# Redesigning a nanobody against an Actinidia pectinesterase inhibitor domain

The target is a pectinesterase inhibitor domain-containing protein from Actinidia.

Target sequence: MTIRATSEHTKLAISMASKITTNSETASQLASIVGDCKDSYIDALDNLKEMMNALPSRDVGIMNSMLSAAIMDFSDCDDEFSGLNSPLLEFDAKLTKMTSNGLALIKLWSFIVVEVHIGC

Starting nanobody, numbered sequentially along the chain: QVQLVESGGGLVQAEGSLRLSCLVSGDTSSVILLGWYRQAPGKQREFVARIDDQGGTKYADSVRGRFTISKDNSKKTLYLQMGSLQPEDTAVYYCRLLGIGDYWGQGTQVTVSS

Folding the sequences together gives this model.
Amino acid sequence: MTIRATSEHTKLAISMASKITTNSETASQLASIVGDCKDSYIDALDNLKEMMNALPSRDVGIMNSMLSAAIMDFSDCDDEFSGLNSPLLEFDAKLTKMTSNGLALIKLWSFIVVEVHIGC
Amino acid sequence: QVQLVESGGGLVQAEGSLRLSCLVSGDTSSVILLGWYRQAPGKQREFVARIDDQGGTKYADSVRGRFTISKDNSKKTLYLQMGSLQPEDTAVYYCRLLGIGDYWGQGTQVTVSS
């Protein structure tokens, strides 16, 4: 399941962010930005969990909202670096793509469900 | 498919103003974020401003108070109003659409002379 894989990869990103922020040799500016990214990743995990909780009821509105919120969380991390070299750049790029793929599947699923319902 | 076309770049004196436009064409039903990024020669592309589908905005610290992002959904156009321009604002400015897909325009050059 693509969203479950996205959640697992977000946990890896949180682990990397924790290693950076707790390393005593990390510069304070980098540790602060990476700490903000860690908070964004935790929020993204919560959003992905909420999305998955909406799967049994197929609440497309909630699923779209939660995946969009997760994409915003990953974008927030990237944007905090603002021209700096981000140690989380590849995590953010992959997580964003995985989440966007999830949105594409939900949109396709919603279109198919609407077509079947209307055609019946 | 989404296409993004920037316009409005050019040469301007320090303390001047410019308005950048980004015309969005194609399927816009799944837009999450629209944003402006810039890249100066020899530097990494950096975030400038973004606007989400609820109208919430975010700005880089270096431009806050001087730049304003906005959108006109009826014209499918994203704007960046740039005021109090300084030589360090010189860059190629890129429009970005993030949603189902991550799309970038070709960029428009902004040059601020002192």
């Amino acid at each position: 399941m693509t969203i479950r894989a996205t959640s697992e990869h977000t946990k890896l990103a949180i682990s990397m962010a924790s290693k950076i922020t707790t390393n005593s040799e990390t510069a304070s500016q980098l540790a602060s930005i990476v700490g903000d990214c860690k908070d964004s990743y935790i929020d993204a995990l919560d959003n992905l969990k909420e999305m998955m909780n909406a799967l049994p009821s197929r609440d497309v509105g909630i699923m779209n909202s939660m995946l969009s919120a997760a994409i915003m969380d990953f974008s927030d991390c990237d944007d905090e670096f603002s021209g700096l070299n981000s140690p989380l750049l590849e995590f953010d790029a992959k997580l964003t793509k995985m989440t966007s793929n999830g949105l594409a599947l939900i949109k396709l699923w919603s279109f198919i469900v609407v077509e079947v319902h209307i055609g019946c | 498919q989404v296409q993004l076309v920037e316009s409005g770049g050019g040469l301007v004196q320090a303390e001047g103003s410019l308005r950048l436009s980004c015309l969005v064409s194609g399927d816009t039903s799944s837009v999450i974020l629209l944003g402006w990024y810039r890249q100066a020669p020899g530097k990494q592309r950096e975030f400038v401003a973004r606007i989400d589908d609820q109208g919430g905005t975010k700005y880089a610290d270096s431009v806050r108070g001087r730049f304003t992002i906005s959108k006109d959904n009826s014209k499918k156009t994203l704007y960046l109003q740039m005021g109090s321009l300084q030589p360090e604002d010189t860059a190629v400015y890129y429009c970005r659409l993030l949603g189902i897909g991550d799309y970038w325009g070709q960029g428009t050059q902004v040059t601020v002379s002192s």

Nothing here is measured; all structures and effects on binding are computed predictions.

1. Binder R50, in CDR2, forms a salt bridge with the target's D76. Relative to the starting design, would R to K at position 50 be expected to raise or lower binding? Raise it, most likely. K50 bridges both D76 and D79 and hydrogen-bonds to S75, although binder K58 loses its salt bridge to target E80. Lysine's compact charged tip probably fits better between the aspartates. This variant becomes the running best, on which the next is built.

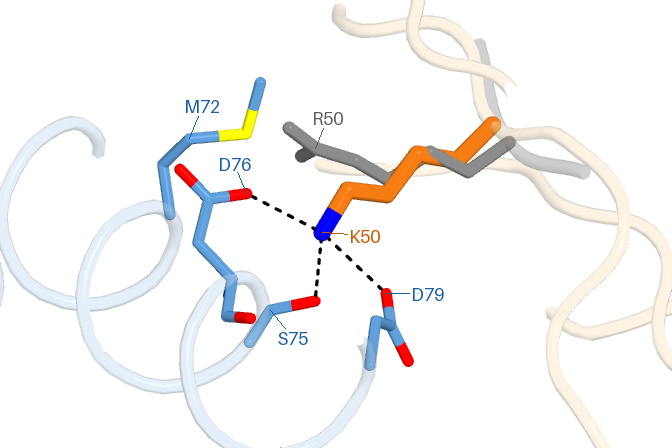
R to K at position 50 beside target S75, D76 and D79, with the old side chain gray, the new one orange and target residues blue. In every panel, a dashed line is a polar contact in that particular model; the text follows the consensus of the predictions, so the two can differ.

2. Binder I100, in CDR3, rests against target L103, A104 and K107. Which direction does predicted affinity move with I to Y at position 100? Downward. Y100 keeps only the contact with A104, suggesting that the large ring cannot settle against this stretch of helix. The running best stands.

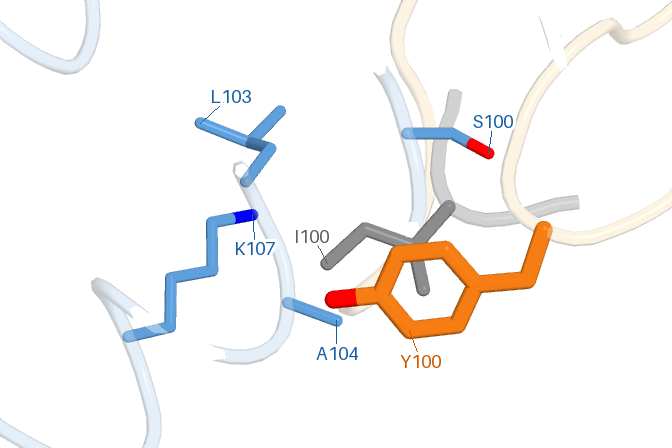
I to Y at position 100, near target L103, A104 and K107.

3. Binder K50 engages target S75, D76 and D79. Is K to T at position 50 predicted to be affinity-enhancing, affinity-reducing or affinity-neutral? Strongly affinity-reducing. No reliable binding arrangement emerges. Threonine is short and uncharged, so it presumably cannot replace lysine's salt bridges. K50 stays.

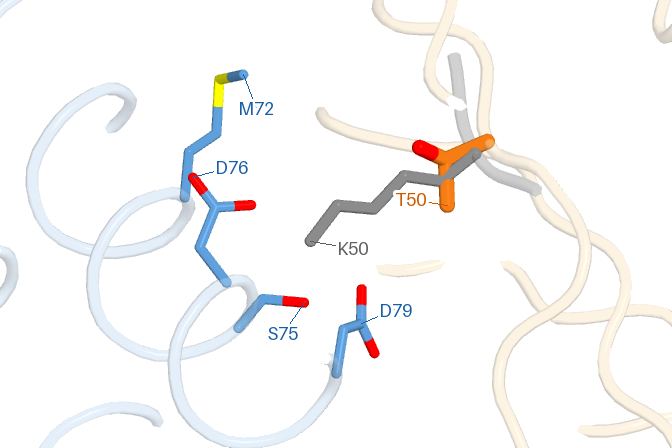
K to T at position 50, near target S75, D76 and D79.

4. In CDR1, binder S30 hydrogen-bonds to target K107 and L33 touches M72; in CDR3, I100 meets L103, A104 and K107. Would S to W at position 30, L to F at 33 and I to T at 100 together be expected to raise or lower binding? Raise it, most likely. W30 spreads across target V60, N64, L103, I106 and K107, and F33 reaches S75 as well as M72. T100 keeps isoleucine's contacts and makes a backbone hydrogen bond with target S100. More buried surface is a plausible cause, though this variant cannot apportion the credit. All three mutations enter the running best.

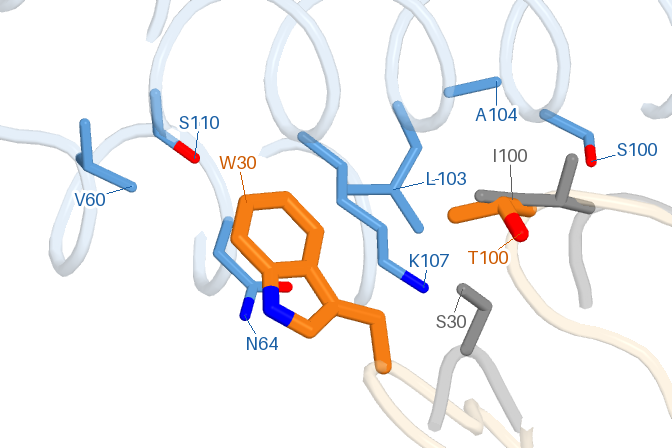
S to W at position 30 and I to T at 100, with target V60, N64, S100, L103, A104 and K107.

5. In CDR3, binder L98 contacts target I71 and T96, G99 makes a backbone hydrogen bond with target S100, and G101 grazes that serine. Where does predicted affinity go with L to D at position 98, G to S at 99 and G to R at 101? Steeply downward. The complex cannot be modelled with confidence. A charge beside nonpolar I71 or the loss of flexible glycines could be responsible, but the effects are inseparable. None is kept.

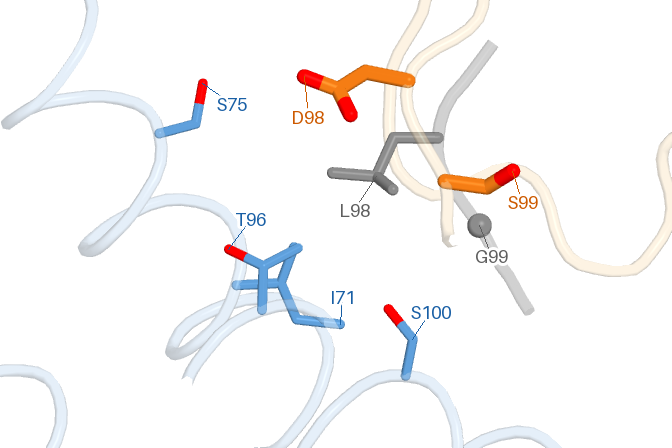
L to D at position 98 and G to S at 99, near target I71, T96 and S100.

6. Binder K50 pairs with target D76 and D79 and hydrogen-bonds to S75. How is K to N at position 50 best categorised by its predicted effect? Strongly affinity-reducing. The nanobody finds no dependable placement. Asparagine can donate hydrogen bonds, but probably lacks the reach and charge this acidic patch calls for. The running best is unchanged.

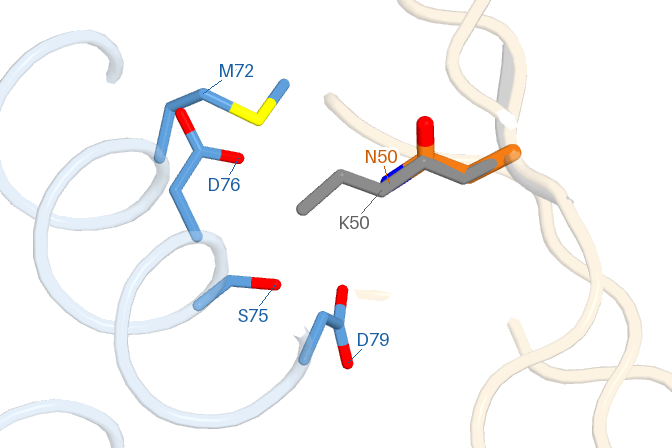
K to N at position 50, overlaid on the earlier pose near target S75, D76 and D79.

7. Binder W30 covers the target patch from V60 to K107, F33 meets M72 and S75, and K50 engages S75, D76 and D79. Would W to S at position 30, F to S at 33 and K to R at 50 be expected to raise or lower binding? Lower it, most likely by a lot. S30 touches only K107 and S33 scarcely reaches M72. R50 still bridges both aspartates but lacks the S75 hydrogen bond. Binder K58 switches its salt bridge from D76 to E80, and CDR3 loses links to target T96 and S100. Losing both aromatic rings probably contributes, though no mutation is isolated. The variant is dropped.

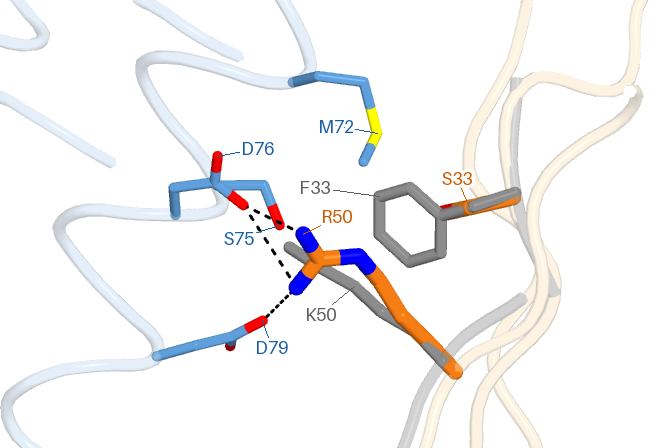
K to R at position 50 and F to S at 33, with target M72, S75, D76 and D79.

8. Binder K50 holds its charge between target D76 and D79, next to S75. Which way does predicted affinity move with K to Q at position 50? Sharply downward, with no trustworthy model of the complex. Glutamine comes closer to lysine's length than asparagine does, which points to charge as the missing ingredient. Lysine is retained.

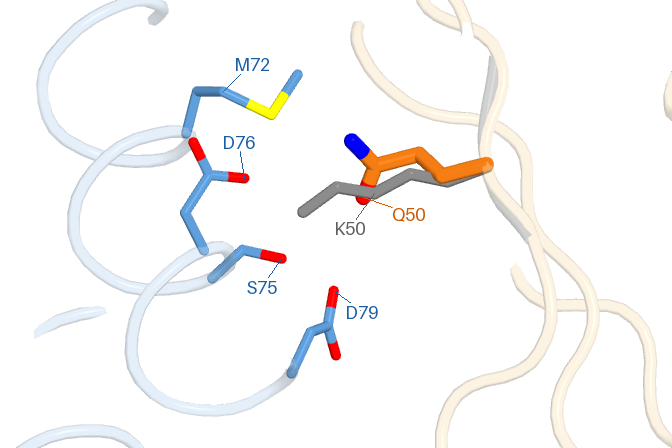
K to Q at position 50, overlaid on the earlier pose near target S75, D76 and D79.

9. In CDR1, binder S29 hydrogen-bonds to target K107 and I32 contacts S68, I71 and L103; in CDR3, L98 meets I71 and T96. Are S to Q at position 29, I to G at 32 and L to G at 98 together predicted to enhance affinity, reduce it or be neutral? Roughly neutral. Q29 and G98 make no stable contact, G32 only brushes I71 and S100, and the nanobody shifts. Binder D27 loses its salt bridge to K107 and W30 leaves V60 and N64. In exchange, binder V31 meets L103 and A104, and K50 hydrogen-bonds to the backbone of M72, perhaps offsetting the losses. The running best stands.

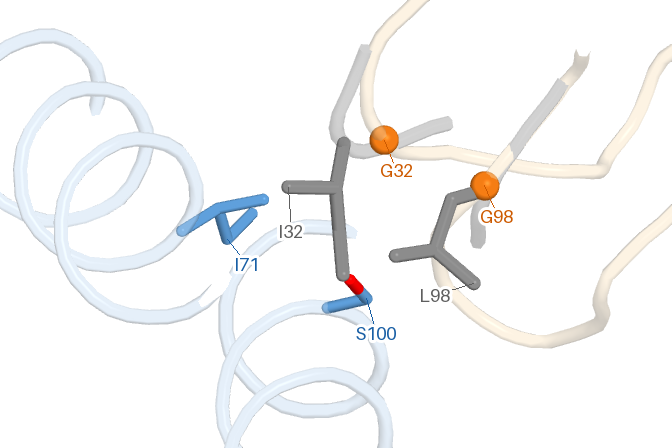
I to G at position 32 and L to G at 98 near target I71 and S100, with the old binder overlaid on the new pose.

10. Binder I32 sits against target S68, I71 and L103. Relative to the running best, would I to V at position 32 be expected to raise or lower binding? Raise it, most likely. V32 keeps S68 and I71 and trades L103 for M72. One carbon smaller, valine may nestle more comfortably against the helix. This becomes the running best.

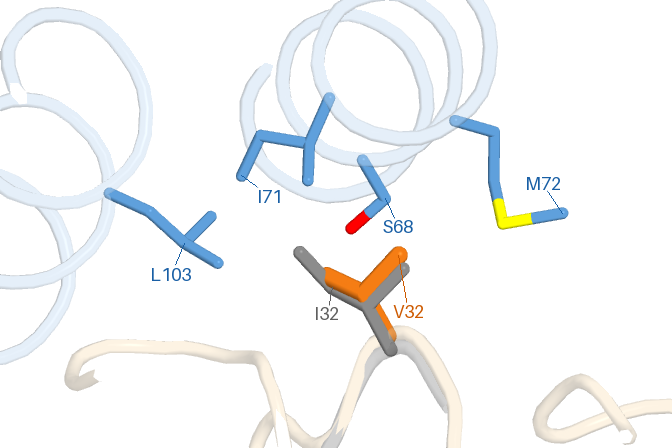
I to V at position 32, among target S68, I71, M72 and L103.

11. Binder F33 lies against target M72 and S75. Which direction does predicted affinity move with F to Q at position 33? Essentially nowhere. Q33 still contacts M72 and hydrogen-bonds to S75, while binder T100 loses its backbone hydrogen bond to target S100. A polar side chain of sufficient reach can apparently stand in for the ring. F33 stays.

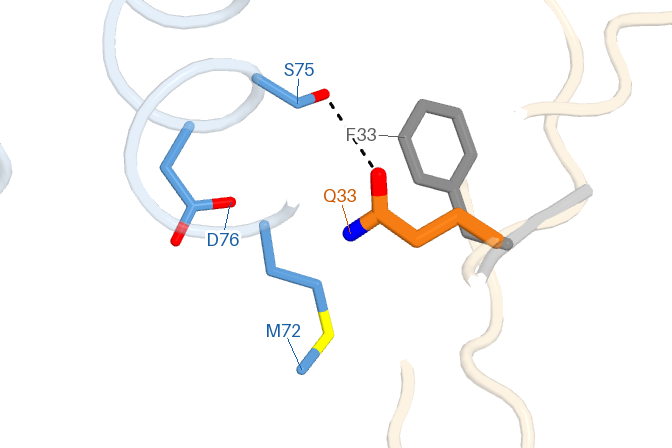
F to Q at position 33, near target M72 and S75.

12. Binder L98 touches target I71 and T96. Is L to Y at position 98 predicted to be affinity-enhancing, affinity-reducing or affinity-neutral? Affinity-reducing. Y98 touches the same residues, and binder D52 gains contact with M72, so the contacts do not explain the decline. The ring may simply be too bulky. Leucine is kept.

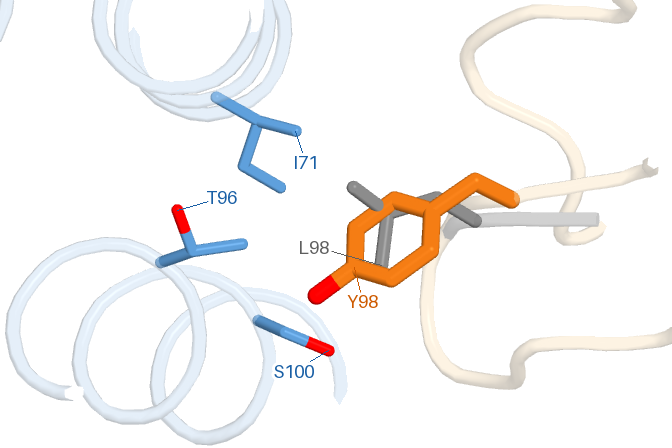
L to Y at position 98, near target I71, T96 and S100.

13. Binder D27 in CDR1 forms a salt bridge with target K107, K58 in CDR2 forms one with D76, and G101 skims S100. Would D to K at position 27, K to V at 58 and G to Y at 101 be expected to raise or lower binding? Lower it greatly, most likely. No convincing bound arrangement is found. The mutations remove both salt bridges, put like charge near K107 and add bulk to CDR3, and any of these could be the cause. All are discarded.

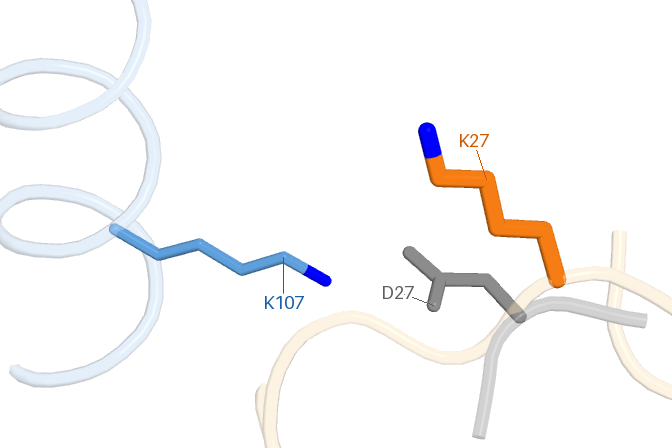
D to K at position 27, overlaid on the earlier pose near target K107.

14. Binder W30 spans target V60, N64, L103, I106 and K107. Which way does predicted affinity move with W to I at position 30? Downward. I30 reaches only L103. Being nonpolar is seemingly not enough here; the breadth of tryptophan's ring appears to matter. W30 stays.

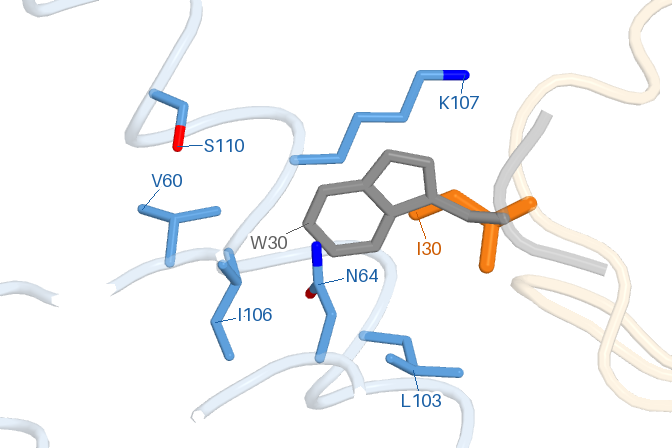
W to I at position 30, with target V60, N64, L103, I106 and K107.

15. Binder S29 hydrogen-bonds to target K107. How is S to Q at position 29, on its own, best categorised by its predicted effect? About affinity-neutral. Q29 makes only glancing contact with K107. The lost hydrogen bond probably adds little, since binder D27, W30 and T100 also engage that lysine. The running best is unchanged.

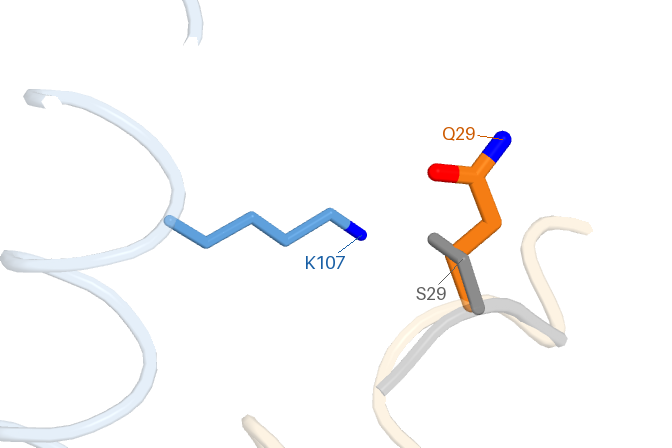
S to Q at position 29, beside target K107.

16. Binder K50 now touches target M72 as well as S75, D76 and D79. Would K to V at position 50 be expected to raise or lower binding? Lower it severely, most likely. The model cannot place the nanobody reliably. Valine offers the aspartates neither charge nor hydrogen bonds, and it fares like the other uncharged replacements. K50 remains.

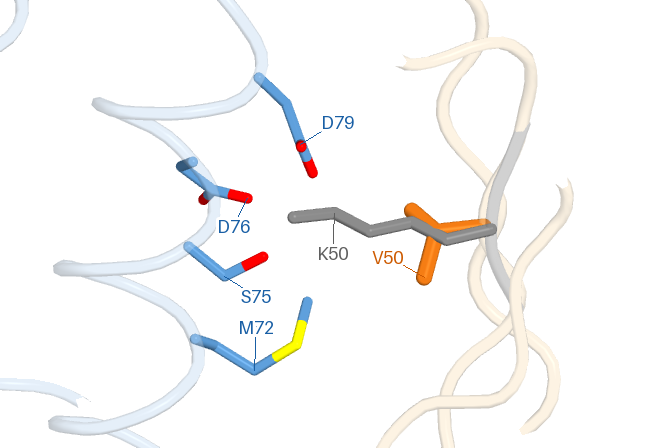
K to V at position 50, overlaid on the earlier pose near target M72, S75, D76 and D79.

17. Binder V32 fits against target S68, I71 and M72. Where does predicted affinity go with V to M at position 32? Far downward. M32 contacts L67, I71 and L103 instead. Binder W30 loses I106, while binder Q44 and D52 pick up G83 and M72. The longer side chain probably disturbs how CDR1 sits. Valine is retained.

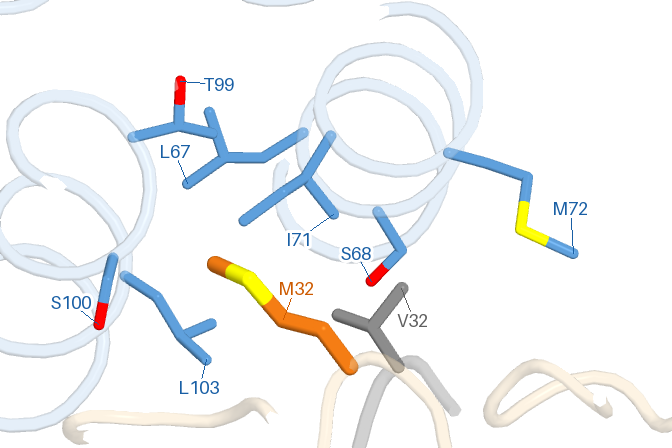
V to M at position 32, among target L67, S68, I71, M72 and L103.

18. Binder V32 again starts against target S68, I71 and M72. Is V to T at position 32 predicted to enhance affinity, reduce it or be neutral? Roughly neutral. T32 keeps those contacts and adds a hydrogen bond to S68. Threonine shares valine's shape, and the new bond may just repay the cost of burying a hydroxyl. V32 stays.

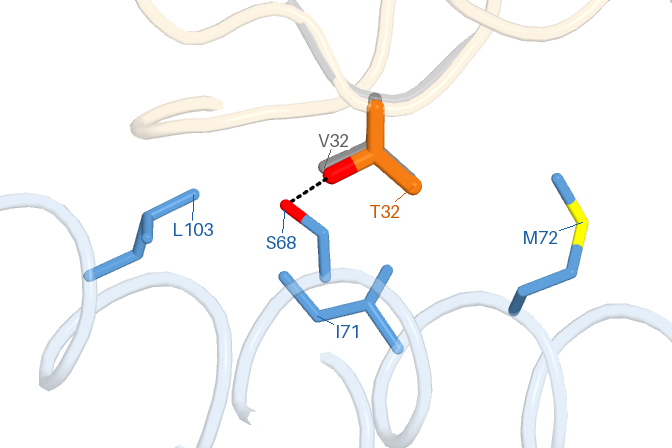
V to T at position 32, near target S68, I71 and M72.

19. Binder F33 contacts target M72 and S75, L98 contacts I71 and T96, and G99 makes a backbone hydrogen bond with S100. Would F to N at position 33, L to H at 98 and G to Q at 99 be expected to raise or lower binding? Lower it substantially, most likely. N33 keeps only M72 and H98 hardly reaches its neighbours, though Q99 preserves the backbone bond. Binder S29 loses its hydrogen bond to K107 and W30 leaves L103 and I106, while Q44 and D52 gain G83 and M72. The loops seem to sit less snugly, but no single mutation can be blamed. The variant is not kept.

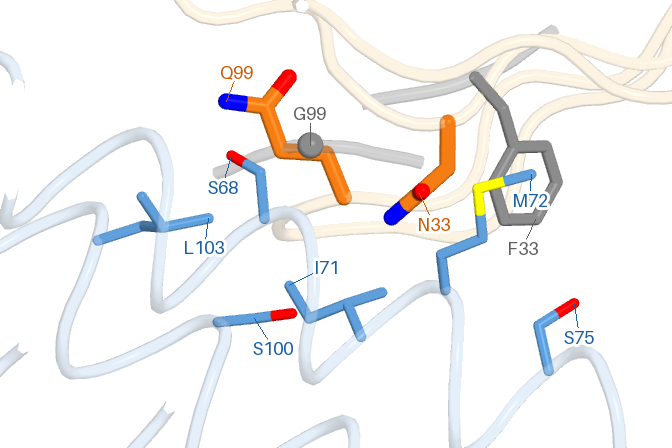
F to N at position 33 and G to Q at 99, near target M72, S75 and S100.

The best design overall is variant 10, which carries S to W at position 30, I to V at 32, L to F at 33, R to K at 50 and I to T at 100. It is predicted to bind far better than the starting nanobody, with a confidently modelled interface.

Its sequence: QVQLVESGGGLVQAEGSLRLSCLVSGDTSWVVFLGWYRQAPGKQREFVAKIDDQGGTKYADSVRGRFTISKDNSKKTLYLQMGSLQPEDTAVYYCRLLGTGDYWGQGTQVTVSS

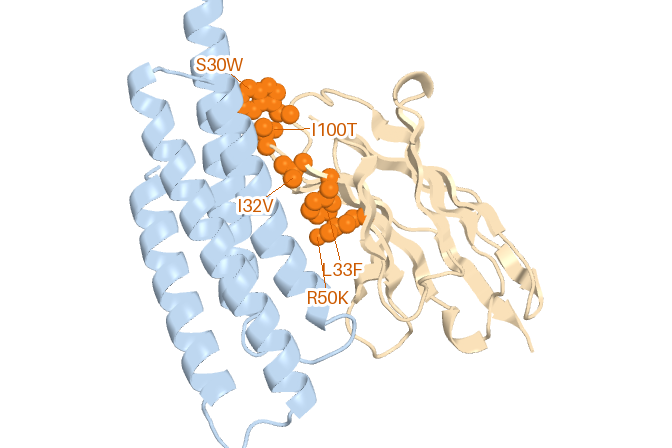
The final complex, with the target pale blue, the binder pale orange and the side chains that differ from the start as orange spheres.

Against this largely helical surface, the predictions most clearly favor a positive charge at binder position 50, facing target D76 and D79. Lysine does better than arginine, and every uncharged replacement tried is heavily penalised. They also favor a broad aromatic at 30, covering target V60, N64, L103, I106 and K107, and a small branched residue, valine or threonine, at 32 against S68, I71 and M72. Position 33 accepts phenylalanine or glutamine against M72 and S75, and 29 tolerates serine or glutamine. In CDR3, moderate size is preferred: leucine at 98 beside I71 and T96, and threonine at 100 beside L103, A104 and K107, although threonine is never tested alone.

The modelled interface also keeps salt bridges from binder D27 to K107 and from K58 to D76, a backbone hydrogen bond from G99 to target S100, and framework contacts from Y37, Q44, E46 and F47 to target D79, S82 and N85. Their separate contributions are untested. The predictions argue against losing the charge at 50, shrinking the ring at 30, placing methionine at 32, or putting tyrosine at 98 or 100.